# Side-chain choices in a minibinder for 3-isopropylmalate dehydratase

The target is the small subunit of 3-isopropylmalate dehydratase.

Target sequence: MAIAHVYQRDNVNTDEIIPARYLNTDNVEELASHCMEDLDPDFMKKAKAGDVVVCGEDFGCGSSREHAVWAIQGAKLSAVIANSFARIFYRNCIDCGFYPIELPDANKVINDGDDIDIDFKAGIIKSNTQDKEIEFKPLPDFALKIIEDGGLLDHIAKK

Starting binder sequence: GFSPEEEERLLQELFEIMRQYMAFFGPFFSPEEKEEFFQEIIEELEKQGFTPEARRRFLAFLRQQ

Co-folded model of the target and the binder:
């Protein structure tokens, strides 16, 4: 069971995901404690492991630093769902072993607080709250294997 | 370490993985980022016990992508 935290925002940038004032550390637990702080200061108080964030266009714009992905991973989110992602953030997600779901009209078709289940391989989001299934284009198999292994370097190390 | 047959099989699997990765993400790299990335991969192969010859072949492959 995953709860969707939906924001009616485009261009949620990496400073909103992990404020620059916390980038003095690579400690994932510390970064995670401030995840999404400048978008929603209450996010880490309400988010539970396995939950998702849902946003609009160009999620993860701004800096190319991986710290934003580390904060999201440390928060134990199962995915971020967005209409689109900044190119570098999208690559960083997969390299770090985190799933970025591209879904047209993401923050229109998923409501804040929805209870959802995600089949990443089939590309299906089942909304238990809305009693419907939403299709998304799954990542290609090579990228899924990278994510399953915890990121690209971990994937290479497991050969 | 790997037997020569095991090393060759693993190397071919890695070629295919990286071919698909670079086809998908290659346009997202600057030239400088690409080279740093390739060196990180080669360091990982060394840790895994790939021979210097296998690592040279893999680096040449990556640079052609």
């Amino acid at each position: 069971m995953a709860i969707a935290h939906v924001y009616q925002r485009d261009n949620v940038n990496t400073d909103e995901i992990i404020p620059a004032r916390y980038l003095n550390t690579d400690n994932v637990e510390e970064l995670a404690s401030h995840c999404m702080e400048d978008l929603d200061p209450d996010f880490m108080k309400k988010a539970k492991a396995g939950d998702v964030v849902v946003c609009g266009e160009d999620f993860g714009c701004g800096s190319s630093r991986e710290h934003a992905v580390w904060a999201i991973q440390g928060a134990k989110l199962s995915a971020v769902i967005a209409n689109s992602f900044a190119r570098i953030f999208y690559r960083n997600c997969i390299d770090c072993g985190f799933y970025p779901i591209e879904l047209p009209d993401a923050n229109k078709v998923i409501n804040d607080g929805d209870d959802i289940d995600i089949d990443f391989k089939a590309g299906i989001i089942k909304s238990n709250t809305q009693d419907k299934e939403i299709e998304f284009k799954p990542l290609p198999d090579f990228a899924l294997k990278i994510i399953e292994d915890g990121g690209l370097l971990d994937h290479i190390a497991k050969k | 370490g790997f037997s020569p047959e095991e090393e060759e099989r693993l190397l071919q699997e890695l070629f295919e993985i990286m071919r698909q990765y670079m086809a998908f993400f290659g346009p997202f790299f600057s030239p400088e980022e690409k080279e740093e990335f390739f060196q990180e991969i080669i360091e990982e192969l060394e840790k895994q016990g790939f021979t210097p010859e296998a690592r040279r072949r893999f680096l040449a492959f990556l640079r052609q992508q």

All structures and binding effects here are computed predictions, and experiments might show something different.

## Candidate 1

Q: What does Gln48→Met, in the binder's second helix, do?

A: It is predicted to boost binding and is carried forward. Gln48 rests against target Ala157, while Met48 also reaches Ile156. A flexible, nonpolar side chain probably suits this hydrophobic stretch of target helix better than an amide does.

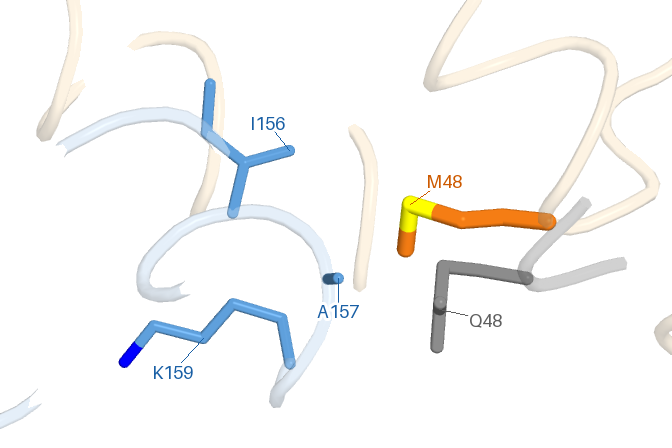
Gln48→Met beside target Ile156, Ala157 and Lys159, with the old side chain gray, the new one orange and target residues blue. The close-ups each come from a single predicted structure, whose polar contacts are dashed; the text goes by what most predictions agree on, which may be fewer bonds.

## Candidate 2

Q: How does the binder fare with Phe25→Leu in its first helix and Phe37→Leu in its second?

A: It is expected to be a much stronger binder, and both mutations stay. Leu25 retains the contacts with target Tyr90 and Ile94 but gives up Arg91, and Leu37 still meets target Leu152. Nearby, binder Phe24 gains target Leu139, while binder Tyr21 loses target Phe142. Smaller side chains may let the helices settle more comfortably, though neither mutation can be credited alone.

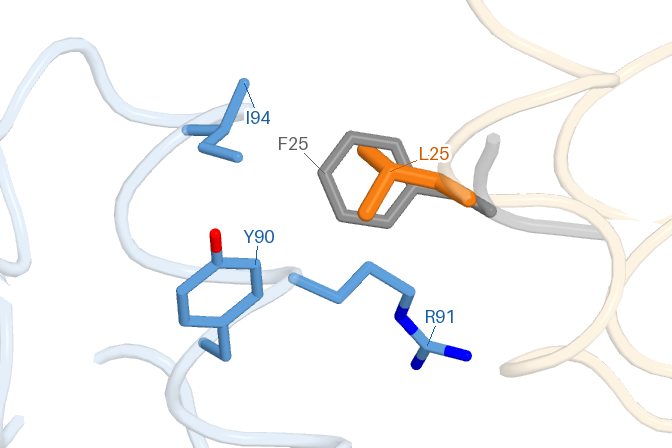
Phe25→Leu with target Tyr90, Arg91 and Ile94.

## Candidate 3

Q: What follows from Phe24→Ser in the binder's first helix?

A: Predicted binding diminishes sharply, so Phe24 stays. Its ring lies against target Tyr90, Leu139, Pro140 and Phe142, whereas serine reaches only Phe142. A small, polar side chain apparently cannot cover this broad, largely nonpolar patch.

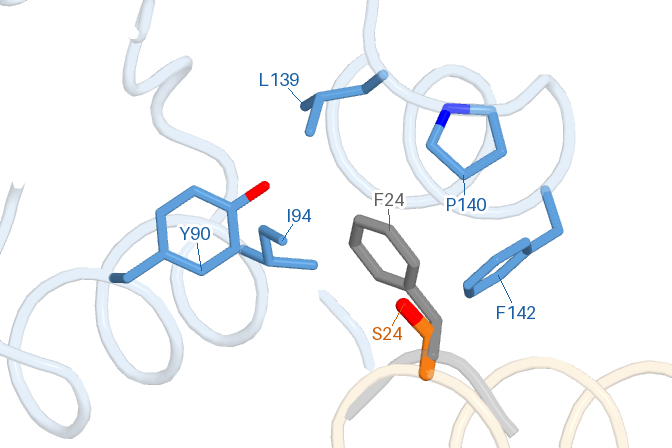
Phe24→Ser with target Tyr90, Ile94, Leu139, Pro140 and Phe142.

## Candidate 4

Q: What happens when the binder takes Tyr21→Leu in the first helix and Leu37→Val in the second?

A: A much weaker binder is expected, and neither mutation is kept. Both original residues touch target Leu152, and Tyr21 also hydrogen-bonds to target Asp95. Leucine cannot make that bond and valine has less reach, but these are only possible causes, since the candidate cannot be placed reliably on the target.

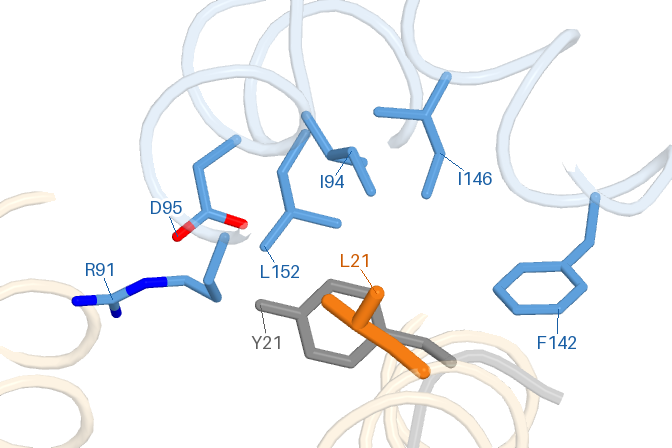
Tyr21→Leu with target residues including Asp95, Phe142 and Leu152.

## Candidate 5

Q: How does Gln20→Met, in the binder's first helix, compare with the best design so far?

A: Predicted binding is about the same, and Gln20 remains. Either side chain leans on target Phe142, and methionine finds no new partner, which suggests that a more nonpolar residue adds little here.

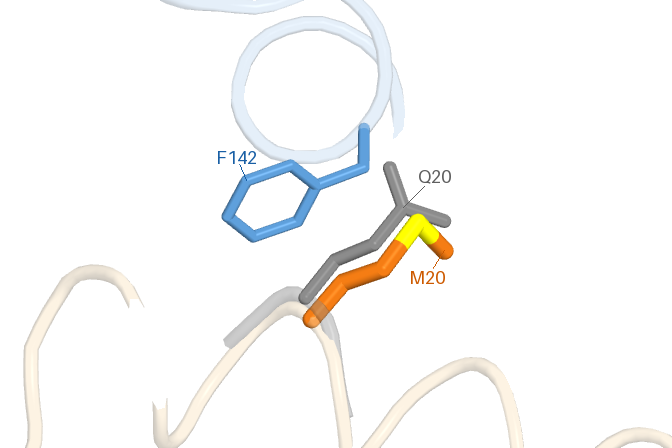
Gln20→Met beside target Phe142.

## Candidate 6

Q: What is the effect of pairing Leu14→Trp with Tyr21→Ile in the binder's first helix?

A: The pair is predicted to diminish binding greatly and is dropped. Leu14 normally sits against target Ile156 and Lys159, and Tyr21 bonds to target Asp95. No dependable bound structure emerges for the candidate. Tryptophan's bulk, the missing tyrosine hydroxyl or both could be responsible.

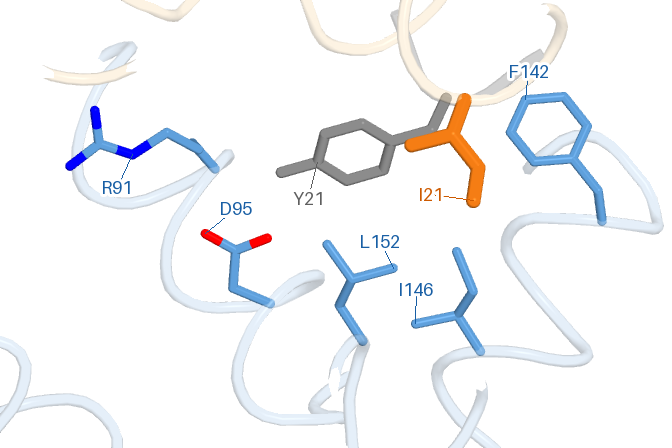
Tyr21→Ile with target Arg91, Asp95, Phe142, Ile146 and Leu152.

## Candidate 7

Q: What comes of Phe28→Tyr, at the end of the binder's first helix?

A: Binding is expected to hold steady, so Phe28 is retained. Both rings contact target Arg87, Tyr90 and Arg91, and both residues have a backbone hydrogen bond with Arg91. Tyr28 adds a backbone hydrogen bond with Arg87, without evident benefit.

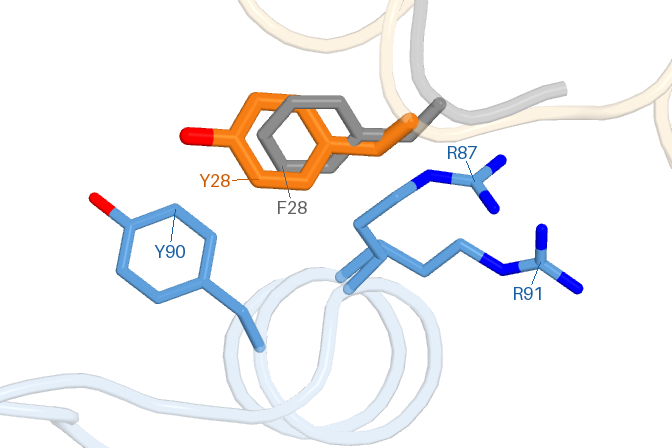
Phe28→Tyr with target Arg87, Tyr90 and Arg91.

## Candidate 8

Q: What does the charge reversal Glu46→Lys do in the binder's second helix?

A: It leaves predicted binding essentially unchanged and is not adopted. Neither side chain keeps a lasting contact with the target, which probably explains the indifference to charge.

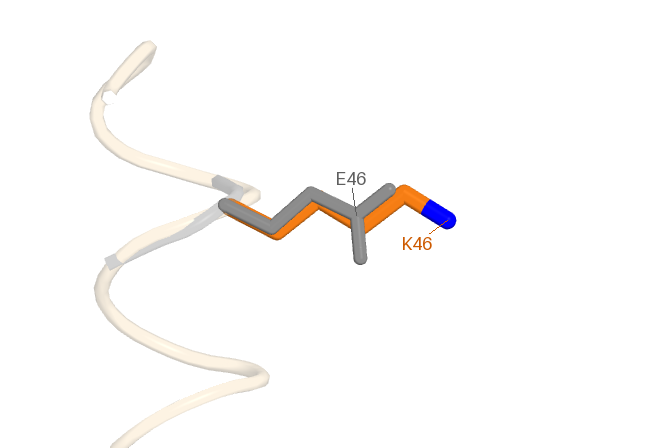
Glu46→Lys, with no target residue near enough to draw.

## Candidate 9

Q: How do Ile17→Tyr and Tyr21→Val, both in the binder's first helix, fare together?

A: This candidate is expected to be a far weaker binder and is set aside. In the best design so far, Ile17 touches target His155 and Lys159, and Tyr21 engages target Asp95 and Leu152. The new arrangement is too uncertain to read. Every aliphatic replacement of Tyr21 has now accompanied a large predicted loss, which points to the Asp95 bond, although each comes with a second mutation.

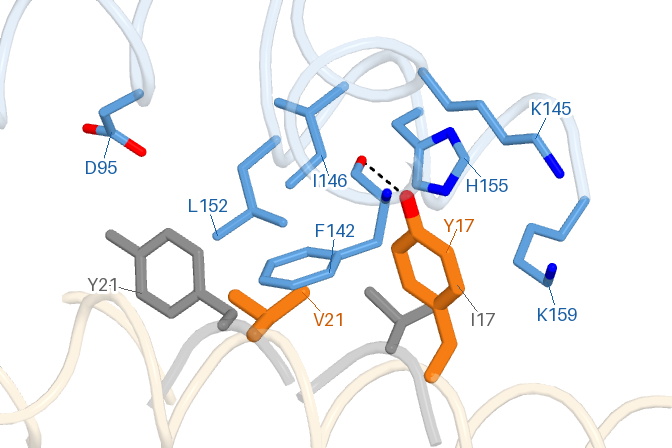
Ile17→Tyr and Tyr21→Val with target residues including Asp95, Leu152, His155 and Lys159.

## Candidate 10

Q: What results from Glu44→Asp plus Met48→Ile in the binder's second helix?

A: Binding is predicted to diminish steeply, and neither is kept. Position 44 trades target Ala157 for Leu153, and Ile48 loses methionine's hold on target Ile156 and Ala157. Farther away, binder Leu14 loses target Lys159 and binder Phe24 loses target Tyr90. The shorter side chains may unsettle the wider interface, but their effects cannot be separated.

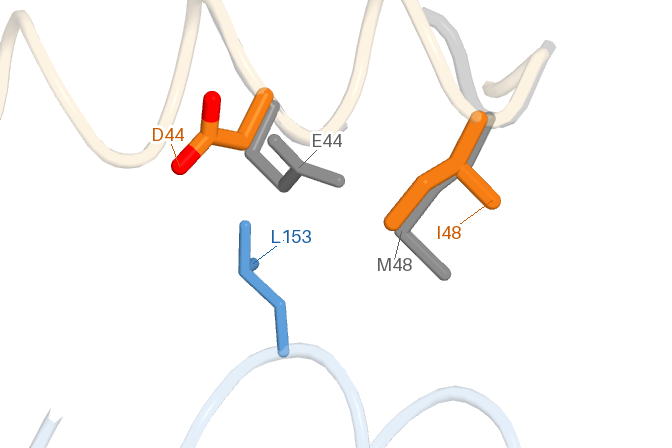
Met48→Ile and Glu44→Asp with target Leu153, the old binder laid onto the new pose.

## Candidate 11

Q: What if Phe29→Tyr, in the loop after the binder's first helix, is combined with Met48→Gln?

A: No appreciable change in binding is predicted, and the pair is not adopted. Tyr29 keeps the contact with target Arg91 and adds a hydrogen bond to target Asp95, while Gln48 gives up target Ile156. A gain and a loss may be cancelling.

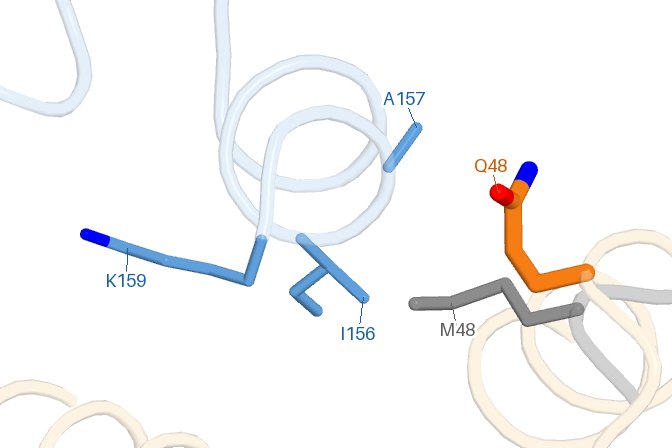
Met48→Gln with target Ile156, Ala157 and Lys159.

## Candidate 12

Q: What does the binder's Phe29→Tyr do alone?

A: It is expected to make a stronger binder and joins the best design so far. The ring still rests on target Arg91, and the added hydroxyl can donate a hydrogen bond to the carboxylate of target Asp95. That bond is the likely source of the gain, with binder Met48 now left in place.

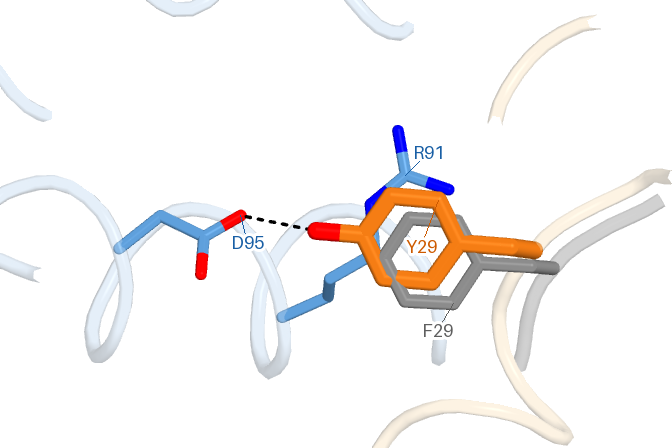
Phe29→Tyr with target Arg91 and Asp95.

## Candidate 13

Q: How does the binder respond to Ile17→Leu in the first helix and Glu44→Val in the second?

A: Together they are predicted to boost binding, and both are carried forward. Leu17 keeps target His155 and exchanges Lys159 for Ile146. Val44 keeps target Ala157 and adds Leu153. Binder Tyr21 also gains target Phe142 and Ile146, and binder Glu40 reaches target Leu153. Broader nonpolar contact plausibly explains the result, though each mutation's share is unknown.

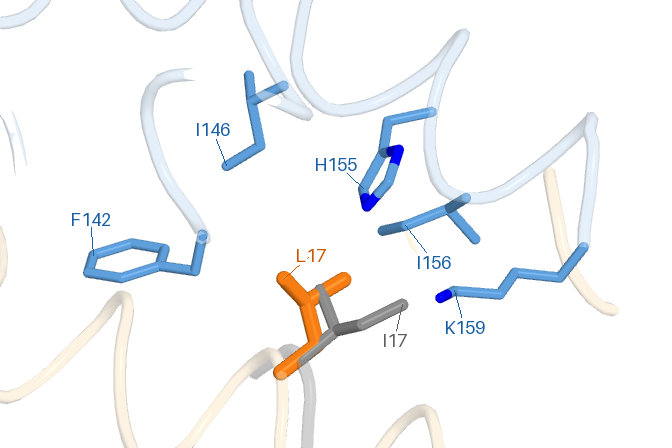
Ile17→Leu with target Phe142, Ile146, His155, Ile156 and Lys159.

## Candidate 14

Q: What is the outcome of Gln20→Glu in the binder's first helix with Met48→Leu in its second?

A: The prediction is a much weaker binder, so both are discarded. Gln20 ordinarily touches target Phe142, and Met48 spans target Ile156 and Ala157. A charge beside the aromatic ring or a branched residue at 48 might fit poorly, but without a trustworthy bound structure, contacts cannot settle the cause.

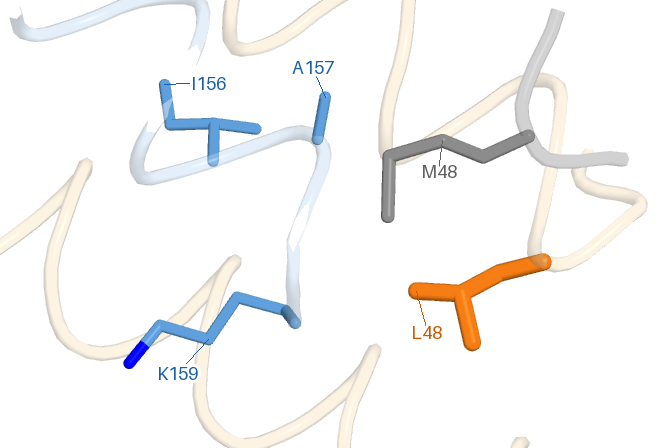
Met48→Leu with target Ile156, Ala157 and Lys159, the candidate laid onto the earlier design's pose.

## Candidate 15

Q: Where does Tyr21→His, in the first helix, leave the binder?

A: Expected binding is comparable, and Tyr21 stays. His21 preserves the hydrogen bond to target Asp95 and the contact with Leu152, but loses Phe142 and Ile146. Binder Met18 also comes to touch target Leu152. Set against the leucine, isoleucine and valine candidates, this suggests that a ring able to bond with Asp95 is what matters at 21.

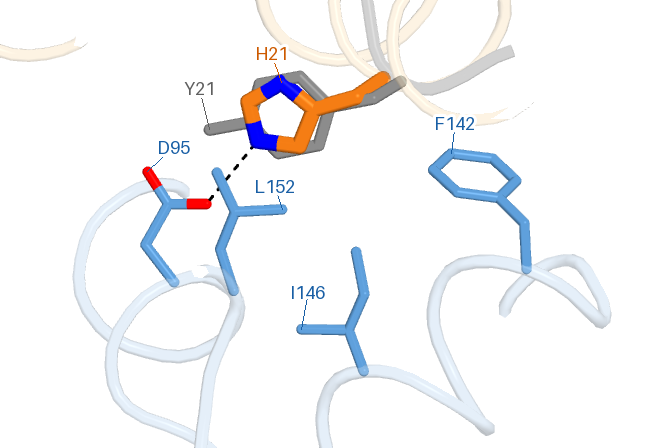
Tyr21→His with target Asp95, Phe142, Ile146 and Leu152.

## Candidate 16

Q: What happens with Phe28→Ile and Tyr29→Trp, where the binder's first helix meets the loop?

A: Predicted binding stays about level, and neither is taken up. Ile28 touches target Arg87, Ile88 and Arg91, losing Tyr90 and the backbone bond with Arg91. Trp29 keeps target Arg91 but lacks the Asp95 bond, and binder Pro27 loses its backbone bond with target Arg87. The contacts do not readily explain why these losses cost so little, though the Ile88 contact or the larger ring may compensate.

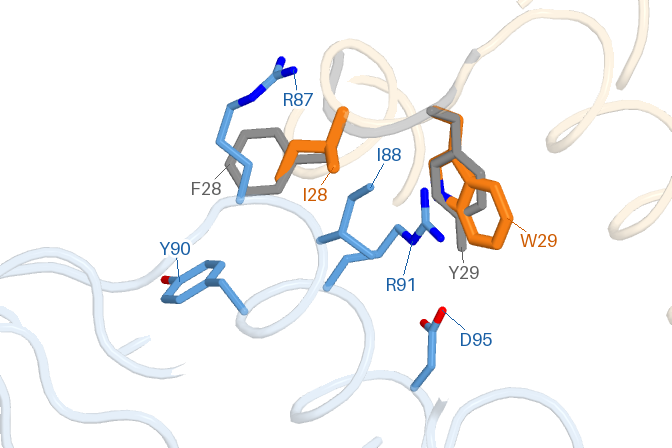
Phe28→Ile and Tyr29→Trp with target Arg87, Ile88, Tyr90, Arg91 and Asp95.

## Candidate 17

Q: How do Glu33→Gln and Met48→Arg in the binder's second helix affect binding?

A: Little difference is predicted, so the best design so far stands. At 33, a salt bridge with target Arg91 becomes a hydrogen bond. Arg48 touches target Ala157 and hydrogen-bonds to the backbone of Ile156, Ala157 and Lys159. Binder Val44 gains target Ile156, while binder Leu10 loses target Lys159. The new polar bonds may offset what is lost.

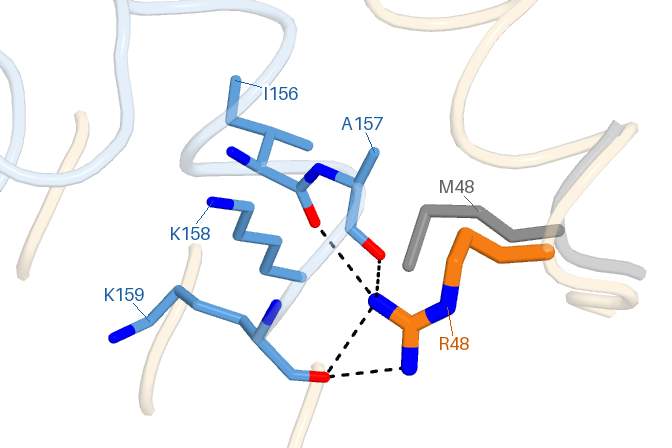
Met48→Arg with target Ile156, Ala157, Lys158 and Lys159.

## Candidate 18

Q: What does Tyr29→Gln do in the binder's loop?

A: It is predicted to diminish binding greatly, and Tyr29 is kept. Glutamine holds neither of tyrosine's target partners, Arg91 and Asp95. The binder shifts, its Tyr21 losing target Phe142 and Ile146 and its Pro27 losing the backbone bond with target Arg87. Since phenylalanine, tyrosine and tryptophan all reach Arg91, an aromatic ring here probably steadies the interface.

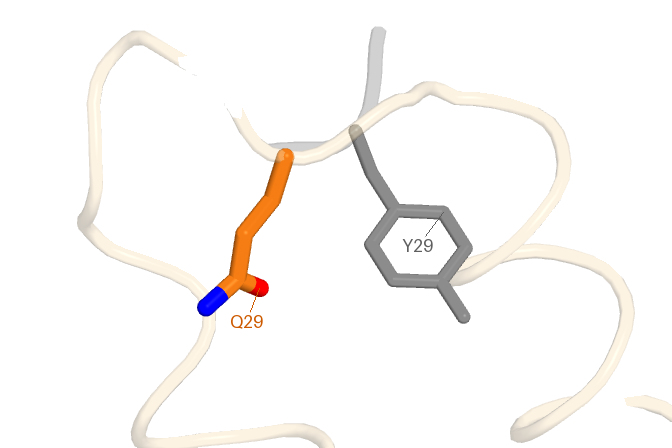
Tyr29→Gln, with the old binder laid onto the new pose and no target residue near enough to draw.

## The best design and what the target favors

Candidate 13 is the best overall and is expected to be a much stronger binder than the start. It carries Ile17→Leu, Phe25→Leu, Phe29→Tyr, Phe37→Leu, Glu44→Val and Gln48→Met.

Final sequence: GFSPEEEERLLQELFELMRQYMAFLGPFYSPEEKEELFQEIIEVLEKMGFTPEARRRFLAFLRQQ

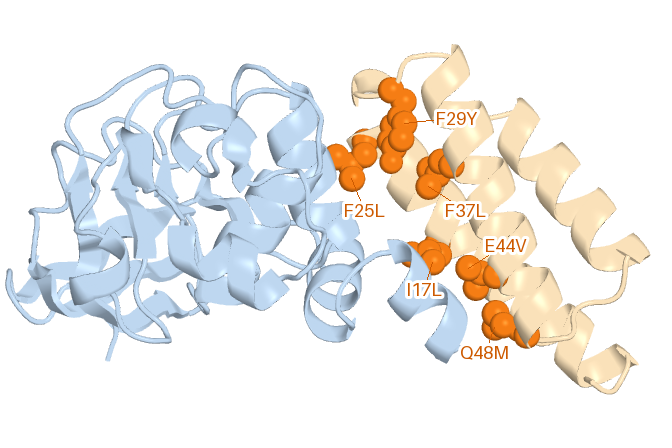
The final complex, with the target pale blue, the binder pale orange and side chains that differ from the start as orange spheres.

The predictions favor rings at binder positions 21, 24 and 29. Phe24 covers target Tyr90, Leu139, Pro140 and Phe142. Tyrosine or histidine at 21 bonds to target Asp95. The ring at 29 lies on target Arg91, and tyrosine there also reaches Asp95.

Around these, the predictions favor moderately sized nonpolar side chains: leucine at 25 against target Tyr90 and Ile94, and binder Leu17, Leu37, Val44 and Met48 along target Ile146 and the helix spanning Leu152 to Ala157. Of these, only Met48 is tested alone. Methionine at 20, tyrosine at 28 and lysine at 46 make little difference.

The predictions disfavor serine at 24 and glutamine at 29. On the less direct evidence of paired mutations, they also argue against aliphatic residues at 21 and branched ones at 48.